# Reshaping a nanobody against YdgT

Our target was the transcription modulator YdgT from Pantoea: MTAHDYLLKFRKVNNSDSLEKLFDHLNYSLTNDIEIINMYRAADHRRAELVSGGRLYDLGCVPKTVWRYVV

Our starting binder was this 126-residue nanobody: EVQLLESGGGEVQPGGSLRLSCAASGFTFSIALMSWYRQAPGKQREWVSTIINTGIAAYAESVKGRFTISRDNAKNTLYLQMSSLRAEDTAVYYCAAGERFAYFDPSNGGGNFEYWGQGTLVTVKP

The two are predicted to dock like this:
């Protein structure tokens, strides 16, 4: 699965608690190194969307100023 | 202040091996996403390999099976072991670091990474 594919999975949840539960599940269950990295990229992207009031950004296009709000 | 200092470049024959190092300071190395990029003369900078804080690594297809990325969190050092070197591997190799996984983009020359080293030249002689 690509980073975009994982982003679509993460977009099915709409709050940080649900996001982190899905992230922890995927992190435990995935064994392919490339897919794990793609999943990590997508999770980080979705964290930024959620702190932006749920605004959707294309992958790699999160404004630099948004990252200040992601813990 | 963040510093990344690459070393280990040099001249090598085709089929040869080199080990690059990147000494890091000024940030929490153990949680950082670390990458190698390279730039051949007249070409755009391209992604080579990335390693996350847990040791999971990914490689560009052109180097897969020949290059190994590793990190030593106790020494704040990133490594790239290169073997079976070819003429097309000739480039300046750059170390890059970021604290966000979303900063990594293998398709775009590493444009979102915050910190870059000065580069070390690898020349594979004909």
């Amino acid at each position: 699965m690509t980073a975009h594919d994982y982003l679509l999975k993460f977009r099915k949840v709409n709050n940080s608690d649900s996001l982190e539960k899905l992230f922890d599940h995927l992190n435990y269950s995935l064994t392919n190194d490339i897919e794990i990295i793609n999943m990590y990229r997508a999770a980080d992207h979705r964290r930024a969307e959620l702190v932006s009031g749920g605004r959707l950004y294309d992958l790699g296009c999160v404004p630099k100023t948004v990252w200040r709000y992601v813990v | 202040e963040v510093q990344l200092l690459e070393s280990g470049g040099g001249e090598v024959q085709p089929g040869g091996s080199l080990r690059l190092s990147c000494a890091a300071s000024g940030f929490t190395f153990s949680i950082a996403l670390m990458s190698w990029y390279r730039q051949a003369p007249g070409k755009q900078r391209e992604w080579v390999s990335t390693i996350i804080n847990t040791g999971i690594a990914a490689y560009a297809e052109s180097v897969k099976g020949r290059f190994t990325i590793s990190r030593d969190n106790a020494k704040n050092t990133l490594y790239l072991q290169m073997s079976s070197l070819r003429a097309e591997d000739t480039a300046v190799y750059y170390c890059a670091a970021g604290e966000r996984f979303a900063y990594f983009d293998p398709s775009n020359g590493g444009g979102n990474f915050e910190y870059w080293g000065q580069g070390t030249l690898v020349t594979v002689k004909p």

The site was mostly helical, taking in target residues from D33 to H45 and a later stretch from the G60 loop to W67. The binder's CDR2 loop set I52 and I56 against the patch around target I37. In its CDR3 loop, residues 100 to 104 covered target Y40, R41, D44 and W67. Numbering here is sequential along each chain and follows no antibody scheme.

Every structure and binding effect I describe is a computed prediction, and none was measured. At each step, a script made substitutions in the best design so far, which I call the template.

## 1. I56L

For I56L, the call was that predicted binding stayed about level with the template. In CDR2, isoleucine had rested against target D33, I36 and I37. Leucine, similarly greasy but branched differently, kept D33 and I36 and lost I37, apparently at little cost. The starting design remained the template.

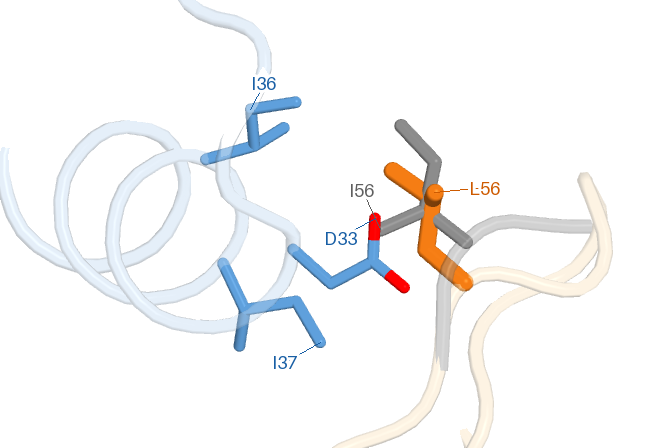
I56L beside target D33, I36 and I37, with the old side chain in gray, the new one in orange and target residues in blue. Dashes in these pictures mark polar contacts in a single prediction; a bond that most other predictions lack is treated as absent in the text.

## 2. T54V/R100H/F113M

When T54V/R100H/F113M was applied, predicted binding went up sharply, and this became the template. In CDR3, histidine gave up arginine's salt bridge to target D44 and contact with V70, but stayed against W67. Binder V54 only grazed target Y40, and position 113 still made no steady contact.

Meanwhile, binder A102 reached target H45, while binder Y103 met target G60 and hydrogen-bonded to the V62 backbone. Perhaps the loop seated better, but I can't credit any single substitution.

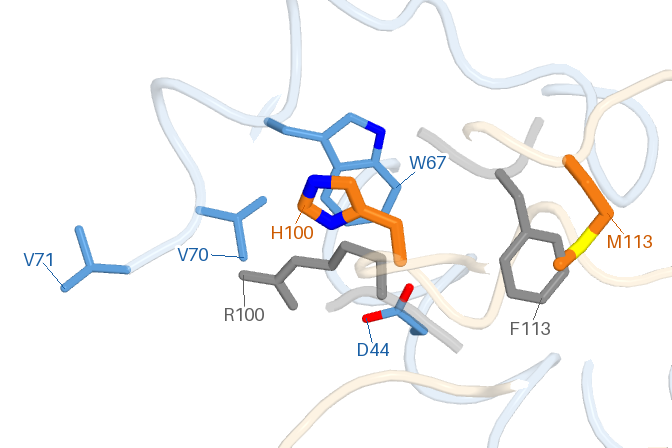
R100H and F113M, with target D44, W67, V70 and V71.

## 3. F101P

As for F101P, the binder ended up binding worse in the prediction, so the template stood. Proline still touched target Y40 and D44 but lost phenylalanine's backbone hydrogen bond to D44, having no amide hydrogen to donate. Binder Y103 also slipped off target V62. In this template, those losses may have outweighed anything proline offered.

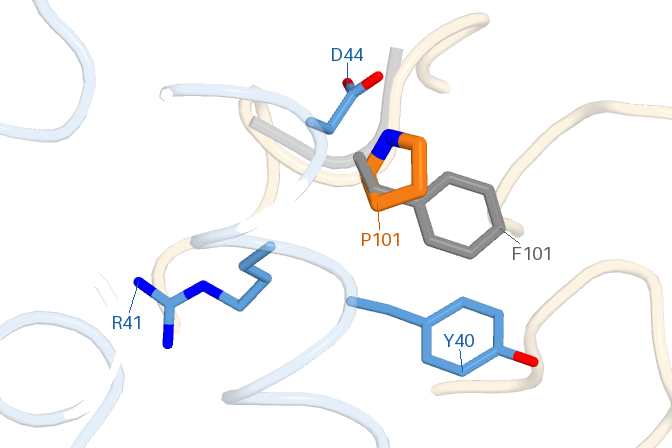
F101P beside target Y40, R41 and D44.

## 4. D105Y

If I had to sum up the prediction for D105Y, it'd be far worse. This CDR3 aspartate had formed a salt bridge with target R41. Tyrosine instead lay against target R41, L59 and G60 and hydrogen-bonded to the G60 backbone.

But binder A102 lost its backbone bond to target D44, and binder Y103 lost packing against target G60 and V62. Extra surface seemed a poor trade for the charge pair, and D105 stayed.

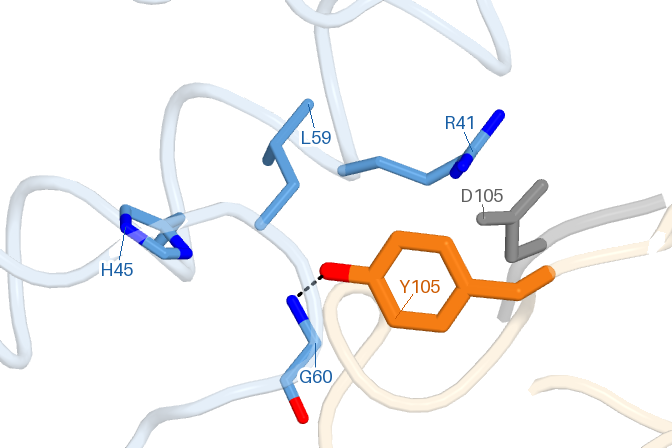
D105Y with target R41, H45, L59 and G60.

## 5. A57T

For A57T, the computed binding call was essentially unchanged, and the template was kept. Alanine and threonine alike only brushed target D33 and I37, suggesting that this edge of CDR2 had room for a larger side chain but little use for it.

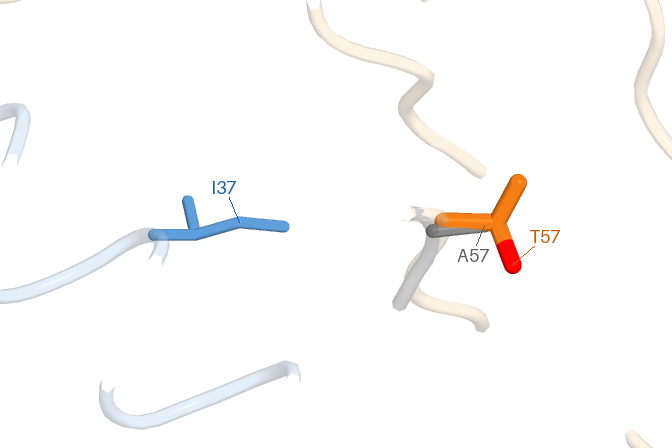
A57T near target I37.

## 6. Y103I

When Y103I was applied, modelled binding went down. Tyrosine had nestled among target G60, V62, K64 and W67, hydrogen-bonding to the V62 backbone and to W67. Isoleucine scarcely reached W67, and binder A102 lost its backbone bond to target D44. Greasiness alone apparently couldn't replace a ring and a hydroxyl, so the substitution was dropped.

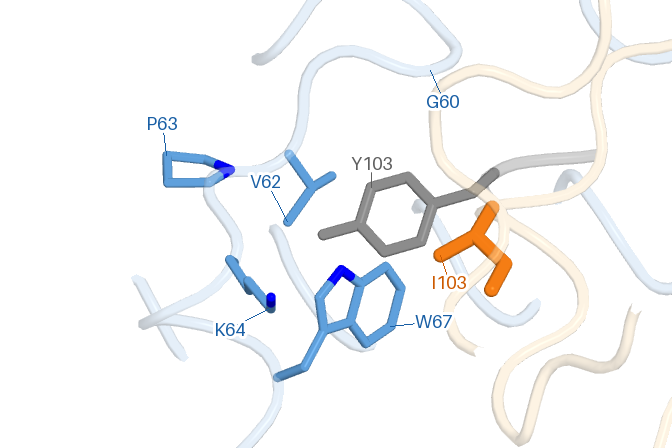
Y103I with target G60, V62, P63, K64 and W67.

## 7. A58S/F101N/D105E

As for A58S/F101N/D105E, the binder was predicted to bind worse, and none was carried forward. Binder position 58 still skimmed target I34 and I37, and glutamate preserved the salt bridge to target R41. Asparagine kept target Y40 and the backbone bond to D44, added R41, and traded packing on D44 for another hydrogen bond.

Binder V54 settled onto target Y40, but binder A102 lost its bond to target D44, and binder Y103 lost target G60 and its V62 bond. I suspect that loosening mattered, though the blame can't be divided.

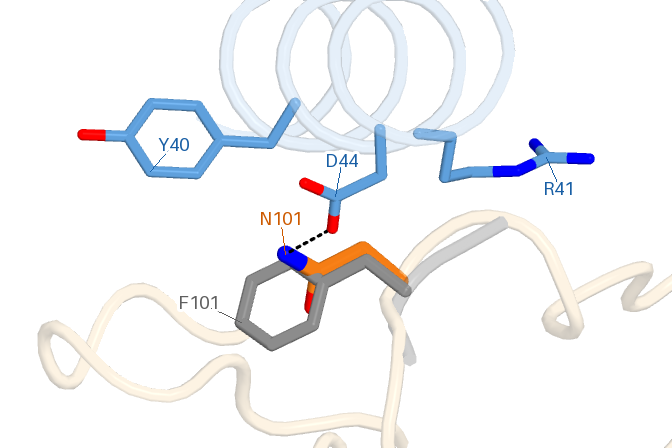
F101N beside target Y40, R41 and D44.

## 8. G98S

In a word, the prediction for G98S was better, and it entered the template. Neither residue at this CDR3 position touched the target steadily, so the contacts didn't explain the gain. Serine is less flexible than glycine and may have steadied the loop.

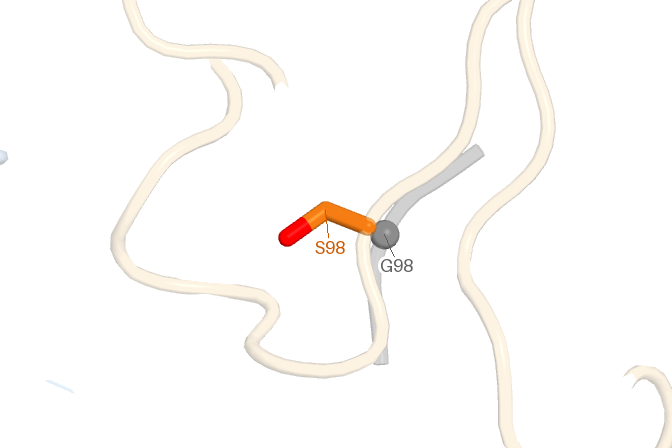
G98S, with no target residue close enough to be drawn.

## 9. A102D

For A102D, predicted binding weakened relative to the template, which kept its alanine. That residue had fitted against target D44, H45 and W67. Aspartate retained the backbone bond to D44 and added hydrogen bonds to target H45 and the G60 backbone.

However, binder D105 lost its salt bridge to target R41, binder N112 its bond to target G60, and binder Y103 its packing against target V62. A larger, charged group near acidic target D44 may have displaced its neighbours.

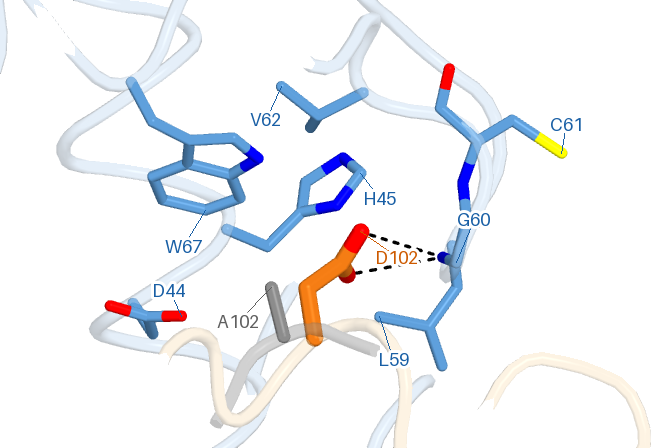
A102D among target D44, H45, G60, V62 and W67.

## 10. A102W

When A102W was applied, expected binding fell steeply, and the template stood. Tryptophan touched target G60 and W67 but gave up alanine's hold on D44 and H45. Binder I56, F101 and Y103 also lost packing against target I37, D44 and G60, respectively. Together with the aspartate result, this suggested a space suited to a small side chain.

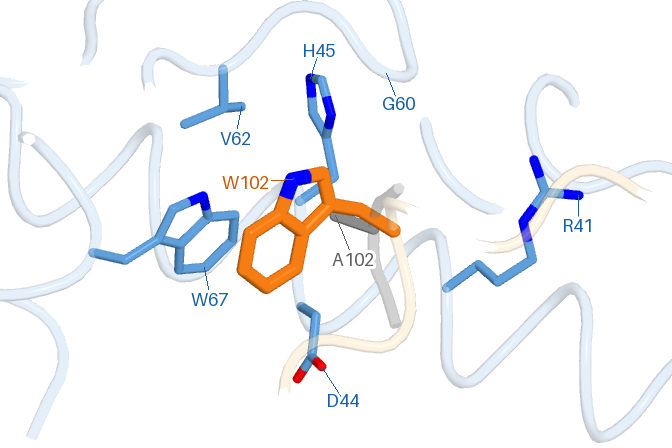
A102W among target R41, D44, H45, G60, V62 and W67.

## 11. H100W

As for H100W, the binder ended up with far worse predicted binding, so histidine stayed. Tryptophan kept target W67 and added V70. Yet binder F101 lost its packing and binder A102 its backbone bond at target D44, while binder Y103 left target G60. The bulky double ring probably pushed the neighbouring residues out of position.

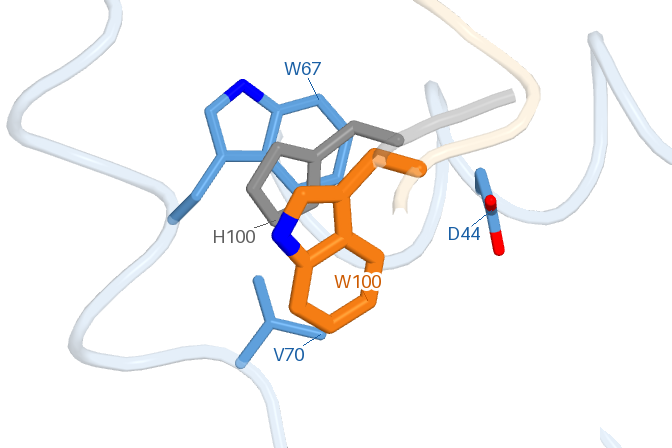
H100W with target D44, W67 and V70.

## 12. F101P

If I had to sum up F101P here, the predicted verdict would be better, and it joined the template. Proline stayed against target D44 while giving up the backbone bond to it and the contact with Y40.

You'll recall that this substitution was unfavourable in step 3. The templates differed only by G98S, so the effect appeared to depend on that serine. Perhaps the pair favoured a useful loop shape, since the contacts alone didn't explain the gain.

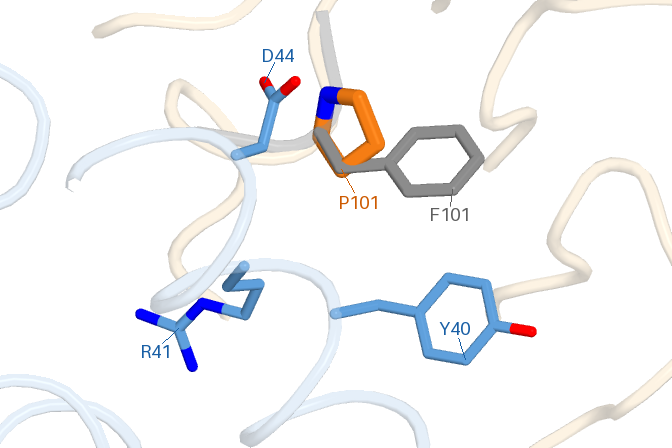
F101P next to target Y40, R41 and D44.

## 13. T50E

For T50E, the computed call was greatly weakened binding, and it was discarded. This CDR2 threonine had lightly touched target I37. With glutamate, the binder couldn't be placed confidently, leaving no new contacts to interpret. A longer, charged side chain may have fitted poorly beside that hydrophobic residue.

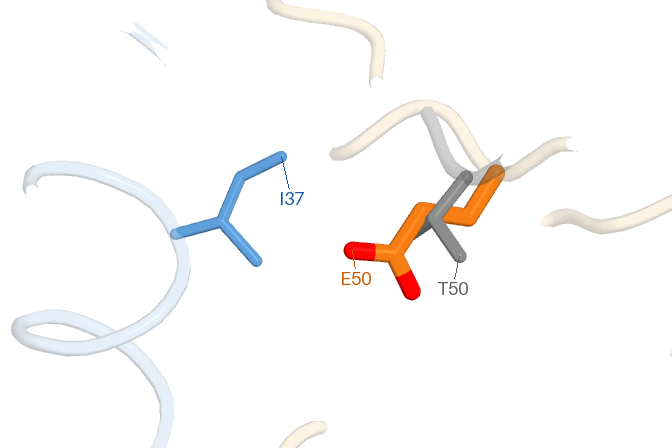
T50E near target I37.

## 14. V54S/Y103G/N112D

When V54S/Y103G/N112D was applied, predicted binding dropped heavily, and the template was kept. Serine met target Y40 more closely than valine had, but glycine lost tyrosine's whole network, merely grazing target A3 and N38. Aspartate lost asparagine's bond to the target G60 backbone.

The pose shifted too. Binder I31 met target W67 and V71, and binder W47 met target I34, while binder I56 and P101 lost contacts. Removing tyrosine was a plausible cause, though this step didn't isolate it.

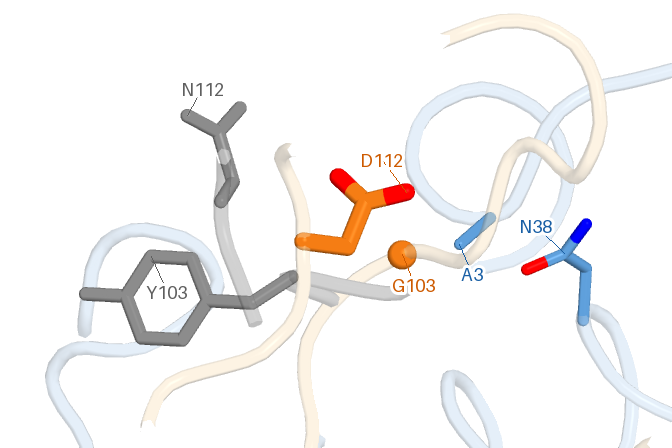
Y103G and N112D with target A3 and N38, the old binder laid onto the new pose.

## 15. T50F

As for T50F, the binder came out binding far worse in the prediction, so T50 remained. Phenylalanine turned a light touch on target I37 into full contact, which didn't explain the decline. Since glutamate had also fared badly, I'd infer that this position had little room for anything larger.

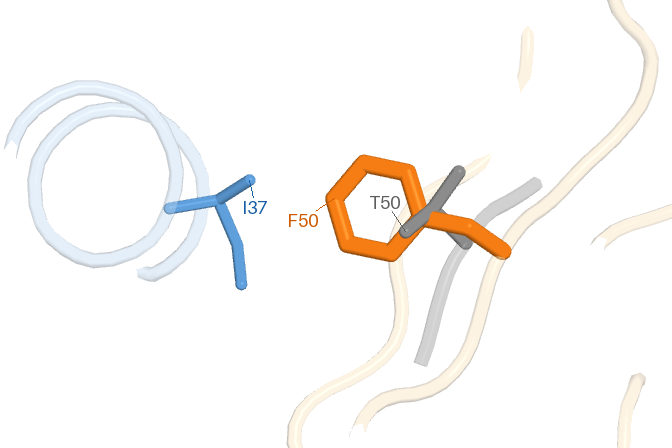
T50F near target I37.

## 16. F104D

Summed up briefly, the prediction for F104D was much worse, and it was dropped. Phenylalanine had lain across target I37 and R41. Aspartate lost that packing, kept the backbone bond to R41 and added a salt bridge there. Binder T50 and P106 also gained contacts with target R41. Apparently none of this repaid the loss of hydrophobic cover.

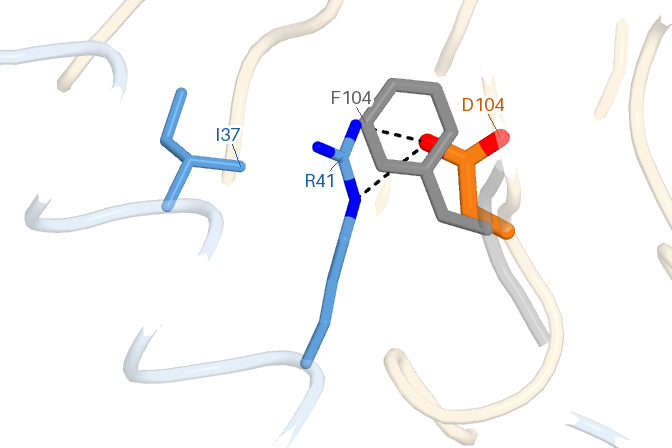
F104D with target I37 and R41.

## 17. E114W

For E114W, modelled binding weakened relative to the template, which stayed as it was. This CDR3 glutamate had only skimmed target K64, whereas tryptophan pressed against K64 and W67. In exchange, binder A102 lost target W67 and binder Y103 lost target G60. The new ring may have competed with residues already using that surface.

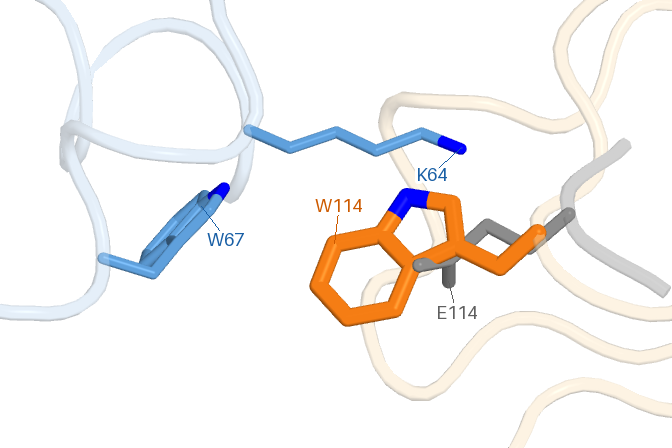
E114W beside target K64 and W67.

## 18. Y103S

When Y103S was applied, predicted binding went far down, and tyrosine was retained. Serine made no steady contact, forfeiting the packing against target G60, K64 and W67 and the hydrogen bonds to V62 and W67. It still offered a hydroxyl, but presumably lacked the reach and surface of the ring.

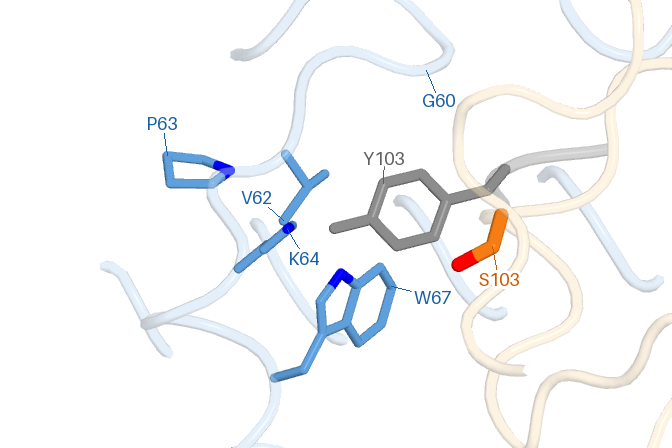
Y103S with target G60, V62, P63, K64 and W67.

## The resulting design and its lessons

The best design carried T54V/G98S/R100H/F101P/F113M, from steps 2, 8 and 12: EVQLLESGGGEVQPGGSLRLSCAASGFTFSIALMSWYRQAPGKQREWVSTIINVGIAAYAESVKGRFTISRDNAKNTLYLQMSSLRAEDTAVYYCAASEHPAYFDPSNGGGNMEYWGQGTLVTVKP

It was predicted to bind far better than the start, with a confidently modelled interface.

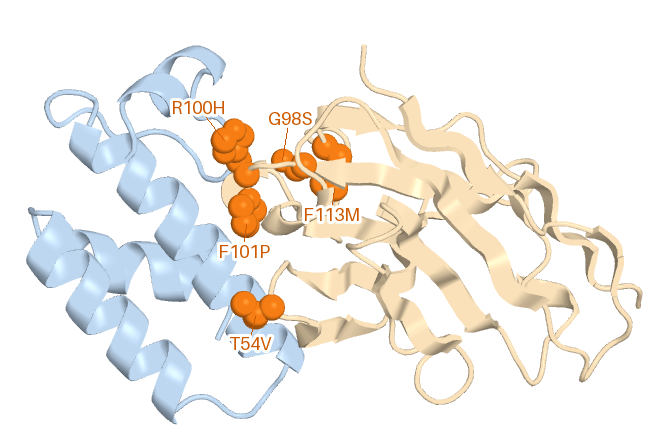
The final complex, with the target in pale blue, the binder in pale orange and side chains that differ from the start as orange spheres.

So what did YdgT want from a binder? Around target I37, the predictions favoured hydrophobic cover from binder I52, I56 and F104, with leucine tolerated at 56. They favoured an acid at binder 105 to pair with target R41, and a small alanine at 102 with its backbone bonded to target D44. At binder 103 they favoured tyrosine, spanning the target's G60 loop and W67, while binder H100 also met W67 and binder N112 bonded to that loop. Loop shape seemed to count too, since serine helped at binder 98, and proline helped at 101 only with that serine present.

The predictions argued against enlarging binder positions 50 or 102, putting tryptophan at 100 or 114, or removing the rings at 103 or 104. Above all, they favoured preserving the CDR3 network around target R41, D44, G60 and W67 over adding contacts that disturbed it.